Mutating a nanobody against a DUF6927 domain-containing protein

Our target is a DUF6927 domain-containing protein from Rhodobacterales, or possibly one domain of it: MGWLFNNRVPADIRAEIERLCTHNDEERSTRPIRICRDGSIWTVAAEMTLKNGSEVPDGYQPDENGKFTFGAVFRTRKDHGGWGYRLDEENVGPEFARAPKSLIDILSPTSSDWANSWRKRCLENAARRARRLKDGDVIRLDQALEFNDGRKRKHFKVIIEKPQGYTRARTVFQCVETGVTCRISGFRRRAWDAMSPVGDPTEAKAATGLEKGN

We start from this nanobody, numbered sequentially along the chain: QVQLVESGGGLVQAGGSLRLSCAASRRLPFGYESAWFRQAPGKEREFVAKIGSGGGGITYGDSVKGRFTISRDNAEYLVYLQMDSLKPEDTAVYYCAARYFFSRDTEPRRYRYWGQGTQVTVSS

The predicted pose of the binder on its target:
């Protein structure tokens, strides 16, 4: 499987990630300049400095000081009282594309199509996570939900409510077509687009008509 | 500079298994990619498998997928190729190679460091 295991969990996993990304020899050095965590996924922006005519890595163009920045993804897990990791350099699948925009923005340009696909996916996922739903917003899901009547529906009005006796607001979704409210399982991971704001009843009727422009 | 030395080659019967090792003269650091290539008599050098410095980025050639496993040992500066279900067509000199930085391109000329090769012979 390509996992590397130790017999013990590092006392400081972040420090171990830093050590694994740090290198210095006669040809080049690397150092981590940003480390972000999302659960068991760690994403690193690392700086490489090339020395004395060393070979330029494929797909990158170092600056005048021989430097460039690239991304790396550590997938981590605990196993058998120990700790394991797997390191991928900007070529990991979309479910591991969890770097924030602030990390992607500091990476050097590259001609690697795998790296660029990963960076694009990270930016798309970060944009989705940054969007905030407001009460009254209308959304269109990329993948329609199938209801018990066998029909598929993708347009929902956002309702943010705080029932009496509760300390937290809740987000529920009202099907634009039927008026029925529901919860959407796994919503934070779903792709959707914002629609025109819902206003008076005339605007709500216009929002219902958006299904035809799908 | 990195020097690579292969070991573990030999004669094996079809259906058998063999494990090749590639020892590096120093720890393969962050940013290195290691690979195995093979060359049968009269044929061009063929990509077999590759692995990144941290155990990720594993890719196999189509002819060995499902039968061969590449792995590494960070503590011992080693890269392994476990070869199972061996066939006479796997007979070749196997070369360990390395380069800085992962790339989708598996052309032999993209690899800077090479071992001397180890012979694997699979008898029917």
């Amino acid at each position: 499987m390509g996992w590397l295991f130790n017999n013990r969990v590092p006392a400081d996993i972040r420090a171990e990630i830093e050590r694994l990304c740090t290198h210095n020899d006669e040809e080049r050095s690397t150092r981590p300049i940003r480390i972000c965590r999302d659960g068991s996924i760690w994403t690193v922006a690392a700086e490489m400095t090339l020395k004395n005519g060393s070979e330029v890595p494929d797909g990158y163009q170092p600056d005048e000081n021989g430097k460039f920045t690239f991304g790396a993804v550590f997938r981590t897990r605990k196993d058998h009282g120990g700790w394991g990791y797997r390191l991928d350099e900007e070529n990991v699948g979309p479910e591991f594309a969890r770097a924030p925009k602030s990390l992607i923005d500091i990476l050097s340009p590259t001609s690697s199509d795998w790296a660029n696909s990963w960076r694009k996916r990270c930016l798309e996922n970060a944009a989705r996570r940054a969007r905030r739903l407001k009460d009254g917003d209308v959304i269109r899901l990329d993948q329609a939900l199938e209801f018990n009547d066998g029909r598929k529906r993708k347009h929902f009005k956002v309702i943010i409510e705080k029932p009496q006796g509760y300390t937290r607001a809740r987000t529920v979704f009202q099907c634009v077509e039927t008026g029925v409210t529901c919860r959407i399982s796994g919503f934070r991971r779903r792709a959707w687009d914002a629609m025109s704001p819902v206003g008076d009843p005339t605007e709500a009727k216009a929002a219902t008509g958006l299904e035809k422009g799908n | 500079q990195v020097q690579l030395v292969e070991s573990g080659g030999g004669l094996v019967q079809a259906g058998g298994s063999l494990r090749l090792s590639c020892a590096a003269s120093r720890r393969l650091p962050f940013g290195y990619e290691s690979a195995w290539f093979r060359q049968a008599p009269g044929k061009e050098r063929e990509f077999v498998a590759k692995i990144g410095s941290g155990g990720g980025g594993i890719t196999y050639g189509d002819s060995v997928k499902g039968r061969f496993t590449i792995s590494r040992d960070n503590a011992e500066y080693l890269v392994y190729l476990q070869m199972d279900s061996l066939k006479p067509e796997d007979t070749a000199v196997y070369y360990c190679a390395a380069r800085y930085f992962f790339s989708r391109d598996t052309e032999p000329r993209r690899y800077r460091y090479w071992g001397q090769g180890t012979q694997v012979t699979v008898s029917s």

Whenever we speak of a structure or an effect on binding, we mean something computed, not measured.

Our first design changes F to P at position 102, in the nanobody's CDR3 loop, where the phenylalanine rests against the target's E89 and N91. It comes out ahead in the prediction and becomes the working design. Proline keeps only the E89 contact, and a salt bridge between the binder's R112 and the target's E55 disappears, so these contacts do not explain the gain. Since proline restricts the backbone, it may help hold the loop in a suitable shape.

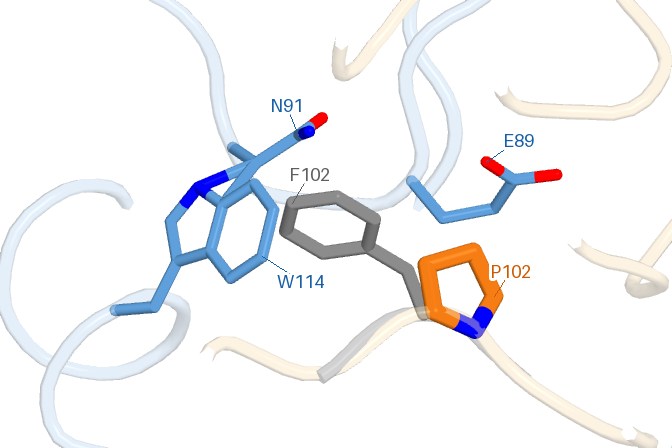
F to P at position 102, with the old side chain in gray, the new one in orange, and target residues E89, N91 and W114 in blue. The close-ups each come from a single predicted structure, whose polar contacts are dashed; a bond that most other predictions lack is treated as absent in the text.

Over in CDR2, we have G to F at position 54. This glycine makes a backbone-to-backbone hydrogen bond with the target's L87. The design ranks far worse. The ring reaches L4, L20, F74, Y85 and L87 on the target, but the backbone bond is gone. The binder's E76 also loses the target's L4 and Y85, and its Y100 loses a hydrogen bond to the target's E27. Apparently the new hydrophobic contact cannot pay for what it displaces.

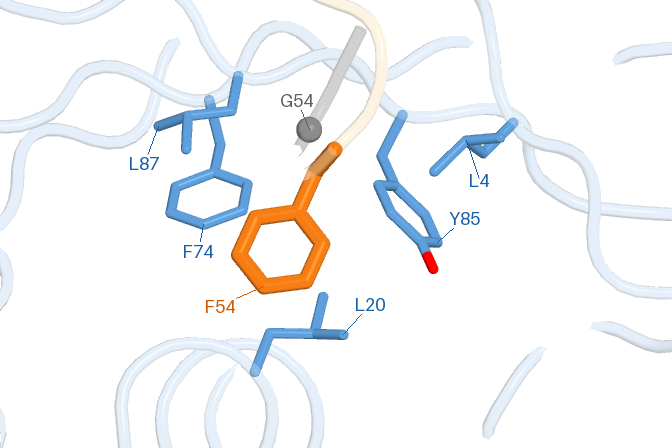
G to F at position 54, among target residues L4, L20, F74, Y85 and L87.

Two residues along comes G to I at position 56, another glycine whose backbone bonds to that of the target's L87. The prediction puts this far behind the working design. Isoleucine lies against the target's R86, but the L87 bond is lost, as are backbone hydrogen bonds from the binder's G57 and Q1 to the target's D88 and E26, respectively. A branched side chain probably keeps the loop from lying closely along this target strand.

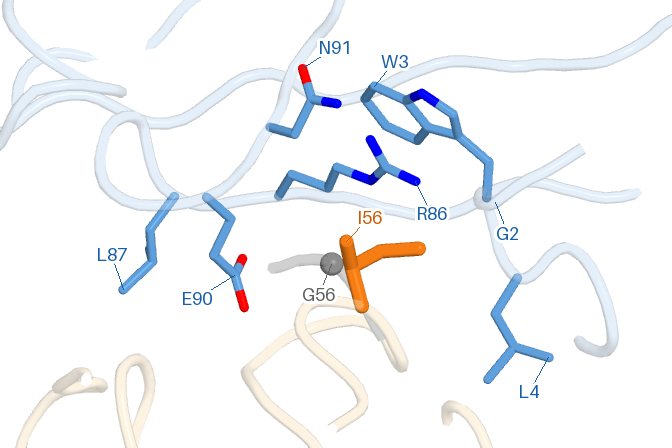
G to I at position 56, with target residues including R86 and L87.

Now consider a charge reversal in CDR3, R to E at position 112. In the working design, this arginine forms a salt bridge with the target's E27. The result is a far worse ranking. Glutamate finds a salt bridge of its own, with the target's R28, but sits near the negatively charged target residue E55. The binder's Y100 also trades the target's E27 for M48. With both E27 and E55 nearby, this patch seems better served by a positive charge.

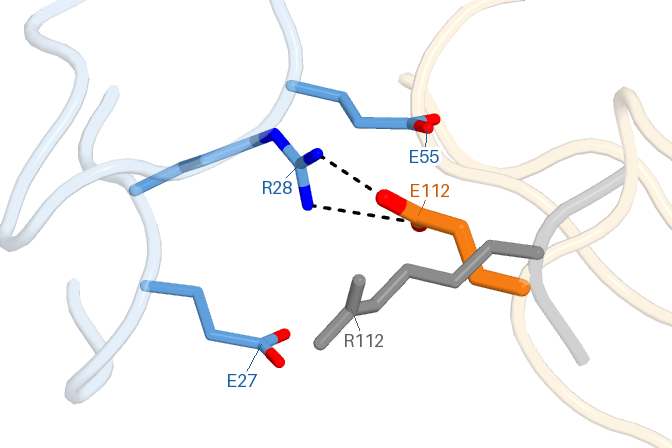
R to E at position 112, beside target residues E27, R28 and E55.

We turn to CDR1 and F to D at position 30. The phenylalanine nestles among the target's C21, T30, A46, F70, A72 and L87. This design falls far behind, and the prediction cannot place the nanobody with confidence, so we have no new contacts to read. The likely trouble is that a mostly nonpolar pocket offers a charged aspartate little in return for giving up its water.

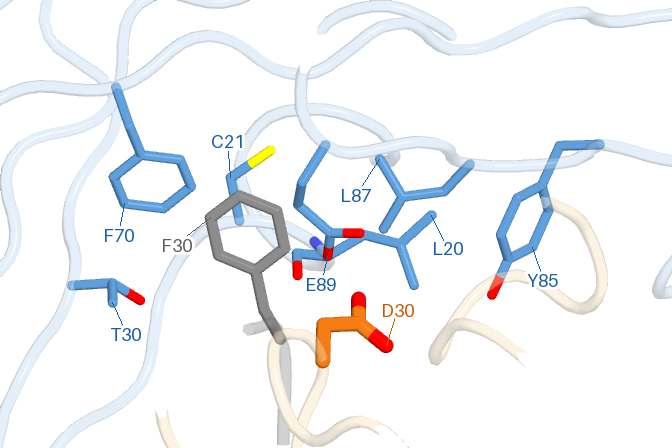
F to D at position 30, laid onto the working design's pose, with target residues including C21, T30, F70 and L87.

Back in CDR3, the mutation is P to Y at position 102, where the proline touches the target's E89. It ranks worse, and we keep proline. Tyrosine only grazes the target's E89 and N91, and the binder's Y100 loses its hydrogen bond to the target's E27. Proline has now outranked two aromatic residues, which suggests that loop shape matters more here than side-chain size.

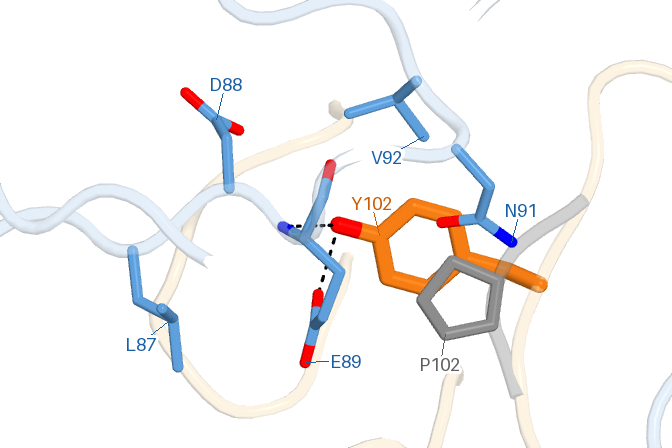
P to Y at position 102, near target residues E89, N91 and V92.

The next design has G to L at position 54, replacing the CDR2 glycine that bonds to the backbone of the target's L87. It comes out behind. Leucine makes contact with the target's L20, Y85 and L87, but the backbone bond disappears, along with the contact between the binder's E76 and the target's L4. The setback is smaller than with phenylalanine, though it looks like the same unfavorable exchange.

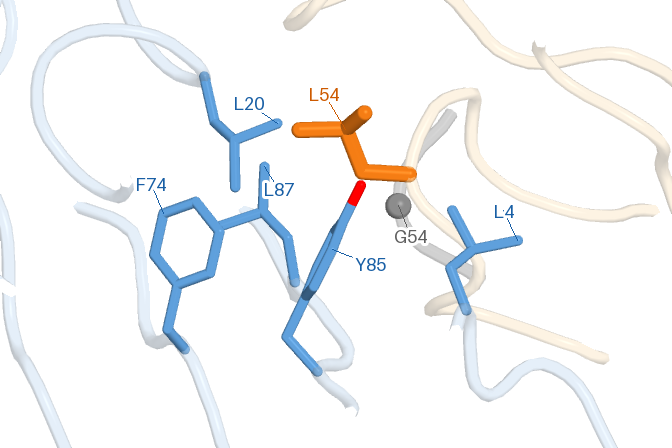
G to L at position 54, with target residues including L20, Y85 and L87.

What about its neighbor, G to I at position 55? This glycine only brushes the target's G2, R86 and L87. The design ranks far worse, and no reliable arrangement of the complex emerges. A residue can matter while touching very little: glycine may let this loop turn tightly, or fit where an isoleucine has no room.

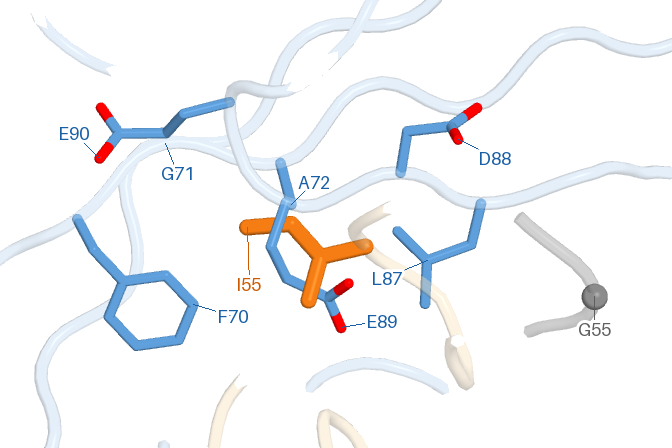
G to I at position 55, laid onto the working design's pose, with target residues including L87, D88 and E89.

Then we have G to M at position 54, putting a flexible side chain at the site of the backbone bond to the target's L87. This lands far behind the working design. Methionine settles against the target's L20, F74, Y85 and L87, and once again the hydrogen bond is missing. Even a side chain that can bend seems unable to stand in for glycine.

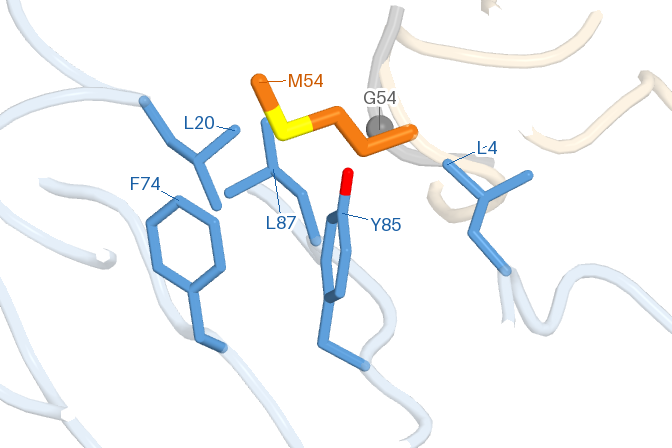
G to M at position 54, with target residues including L20, F74, Y85 and L87.

In CDR3, we try F to D at position 101. Here the ring sits against the target's M48, P57, Y60 and F70. In the prediction the design fares far worse, and its placement on the target is uncertain. As at position 30, we can infer that a hydrophobic surface has lost its partner, and that a short, charged side chain is a poor substitute.

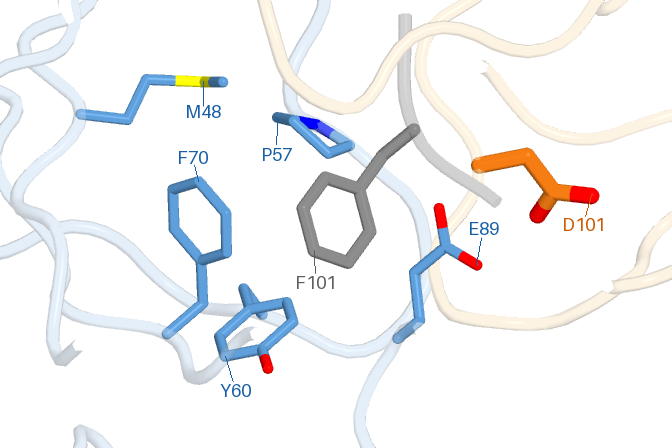
F to D at position 101, with target residues M48, P57, Y60, F70 and E89.

With G to A at position 54, we add just a methyl group to the CDR2 residue that pairs with the backbone of the target's L87. The design ranks far worse, with no trustworthy model of the complex. Alanine does worse than the larger leucine, so bulk alone cannot be the explanation. More likely, the loop needs a backbone conformation that comes easily only to glycine.

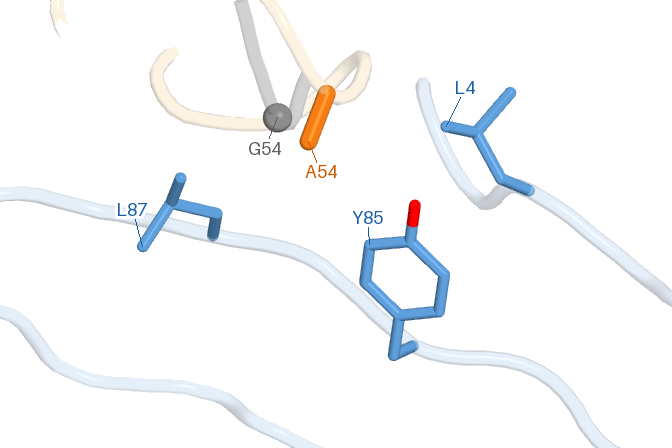
G to A at position 54, with target residues L4, Y85 and L87.

Next is S to Y at position 103 in CDR3, where the serine hydrogen-bonds to the target's D58. This one comes out behind. Tyrosine leans on the target's P57 and D58 and bonds to the backbone of D58. Elsewhere, the binder's Y32 gains a hydrogen bond to the target's E27, and its D105 is no longer close to the like charge of D58. All of that sounds favorable, so the contacts leave the result unexplained.

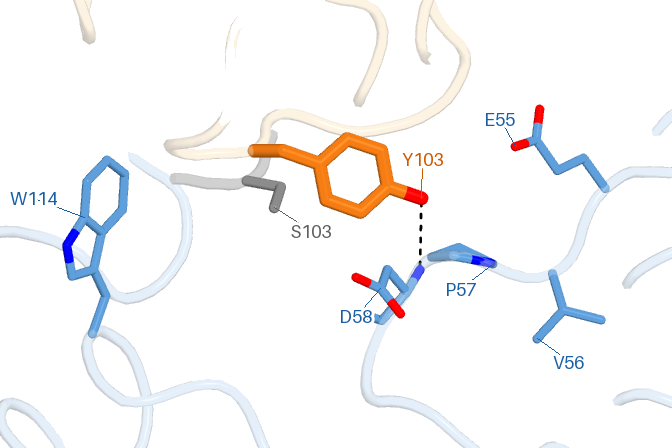
S to Y at position 103, with target residues including P57 and D58.

Returning to CDR1, we change G to P at position 31. The glycine makes only glancing contact with the target's R28 and E89. The design ranks better, and we carry it forward, now with prolines at 31 and 102. The new ring fits against the target's M48, F70 and E89. The binder's F30 and P102 gain contacts with the target's E89 and V92, respectively, although its E76 lets go of the target's L4 and Y85. Proline plausibly fills unused space while steadying the loop that carries F30.

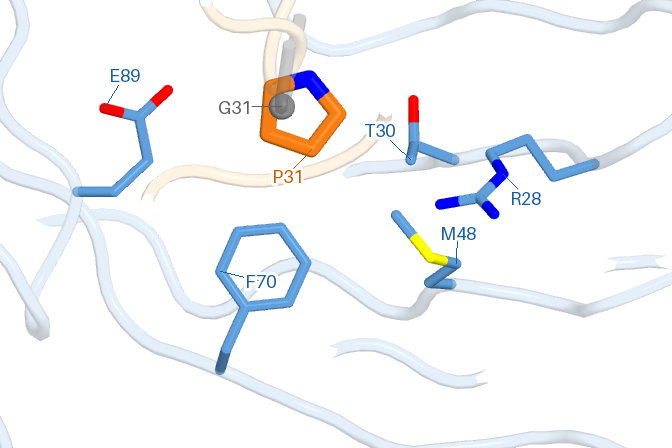
G to P at position 31, with target residues including M48, F70 and E89.

On that background comes Y to H at position 100, in CDR3. The tyrosine hydrogen-bonds to the target's E27 and lies against E27, R28 and E55. Histidine comes out ahead and joins the working design. It keeps the bond and the contact with E27 while giving up the other two residues, and the binder's S103 picks up a hydrogen bond to the target's D58. Perhaps the smaller polar ring does the essential job and leaves the loop more room to settle.

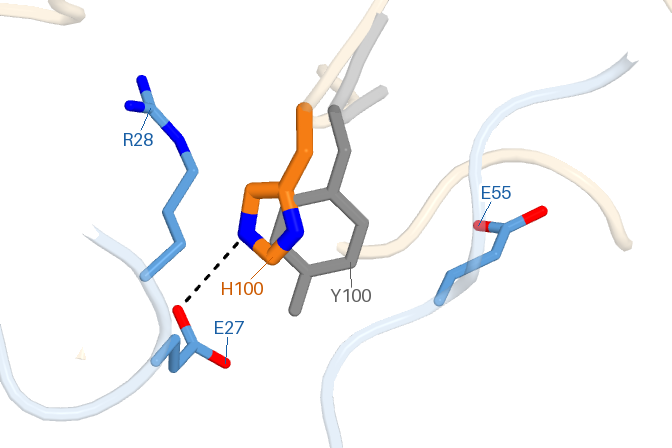
Y to H at position 100, beside target residues E27, R28 and E55.

Now take Y to G at position 32, a CDR1 tyrosine that rests on the target's R28. Against the updated working design, this ranks far worse. Glycine hardly reaches R28, and the losses spread: the binder's Q1 and F30 part from the target's E26 and E89, respectively, and its P102 loses a backbone hydrogen bond to the target's N91. The tyrosine may both cover R28 and brace the surrounding loops.

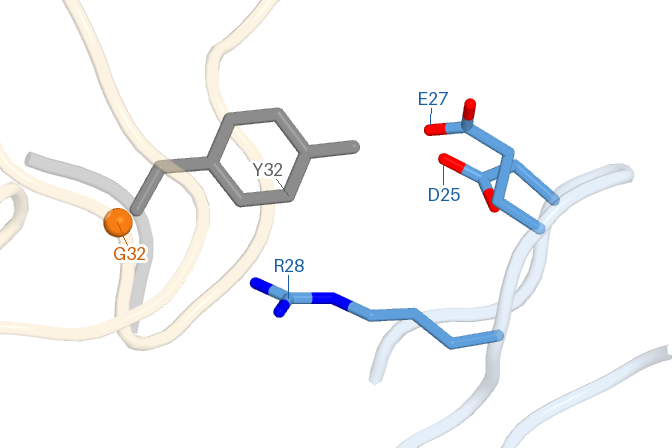
Y to G at position 32, near target residues D25, E27 and R28.

We revisit P to Y at position 102, this time with P31 and H100 in the binder. The proline now touches the target's E89 and V92, and its backbone hydrogen-bonds to N91. The prediction leaves this design far behind. Tyrosine retains only E89, and the binder's F30 and P31 both lose their contact with that residue. The penalty is larger than before, possibly because the proline now supports more of the interface.

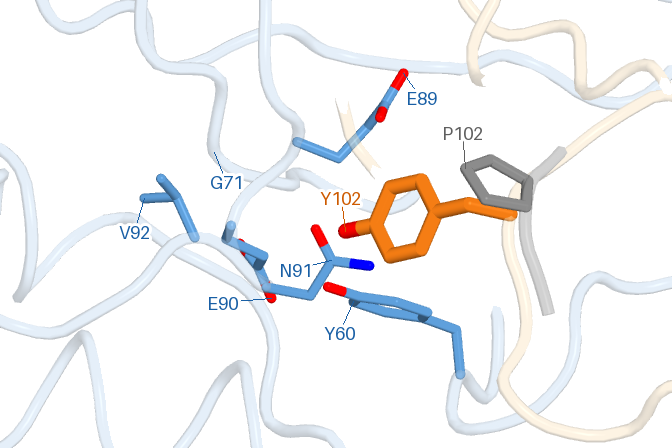
P to Y at position 102, with target residues including Y60, E89, N91 and V92.

In CDR1, we make the mutation F to M at position 30, where the ring is surrounded by the target's C21, F70, A72, L87 and E89. It ranks far worse, and the prediction gives no dependable binding position. Since both methionine and aspartate do poorly, being hydrophobic is probably not enough. The pocket seems to prefer the broad, rigid shape of phenylalanine.

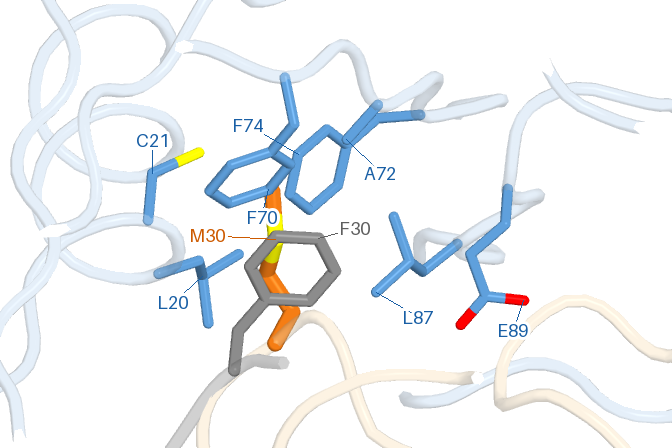
F to M at position 30, with target residues including C21, F70, A72, L87 and E89.

The best design overall therefore carries three mutations: F to P at position 102, G to P at position 31, and Y to H at position 100. It ranks far better than the starting nanobody, and its interface is predicted with confidence.

Here is its sequence: QVQLVESGGGLVQAGGSLRLSCAASRRLPFPYESAWFRQAPGKEREFVAKIGSGGGGITYGDSVKGRFTISRDNAEYLVYLQMDSLKPEDTAVYYCAARHFPSRDTEPRRYRYWGQGTQVTVSS

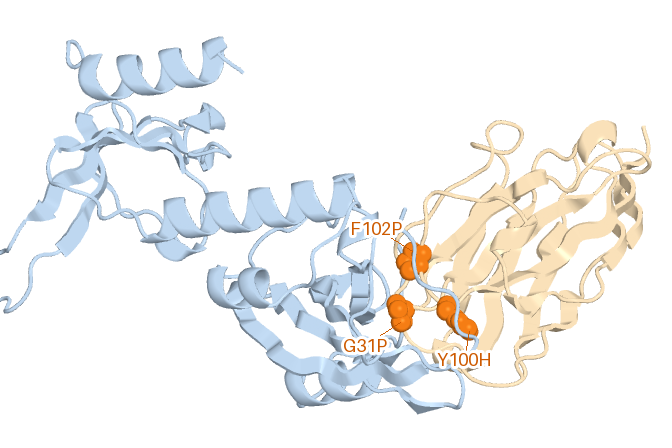
The whole final complex, with the target in pale blue, the binder in pale orange, and the side chains of binder residues P31, H100 and P102 as orange spheres.

So what does this target want from a binder? The predictions favor two phenylalanine anchors. The binder's F30 sits among the target's C21, F70, A72 and L87, and its F101 lies against the target's M48, P57, Y60, F68 and F70. Each is best followed by a proline, at 31 and 102, which offers compact contact and probably stiffens the loop. In CDR2, the predictions favor glycine at 54, 55 and 56, with the backbone of G54 bonded to that of the target's L87.

Around that core, they favor tyrosine at 32 against the target's R28, and modestly sized polar residues, histidine at 100 and serine at 103, to hydrogen-bond with the target's E27 and D58. Positive charge appears to suit the acidic rim. In the final model, the binder's R112 pairs with the target's E27, its R26 with D25, and its R110 with E55 and D58, though of these arginines only R112 is tested by a mutation.

The predictions argue against replacing either anchor with aspartate, exchanging F30 for methionine, stripping the side chain from 32, putting tyrosine at 102 or 103, or making 112 acidic. They also disfavor every side chain tried on the CDR2 glycines, where extra hydrophobic contact never makes up for a lost backbone hydrogen bond.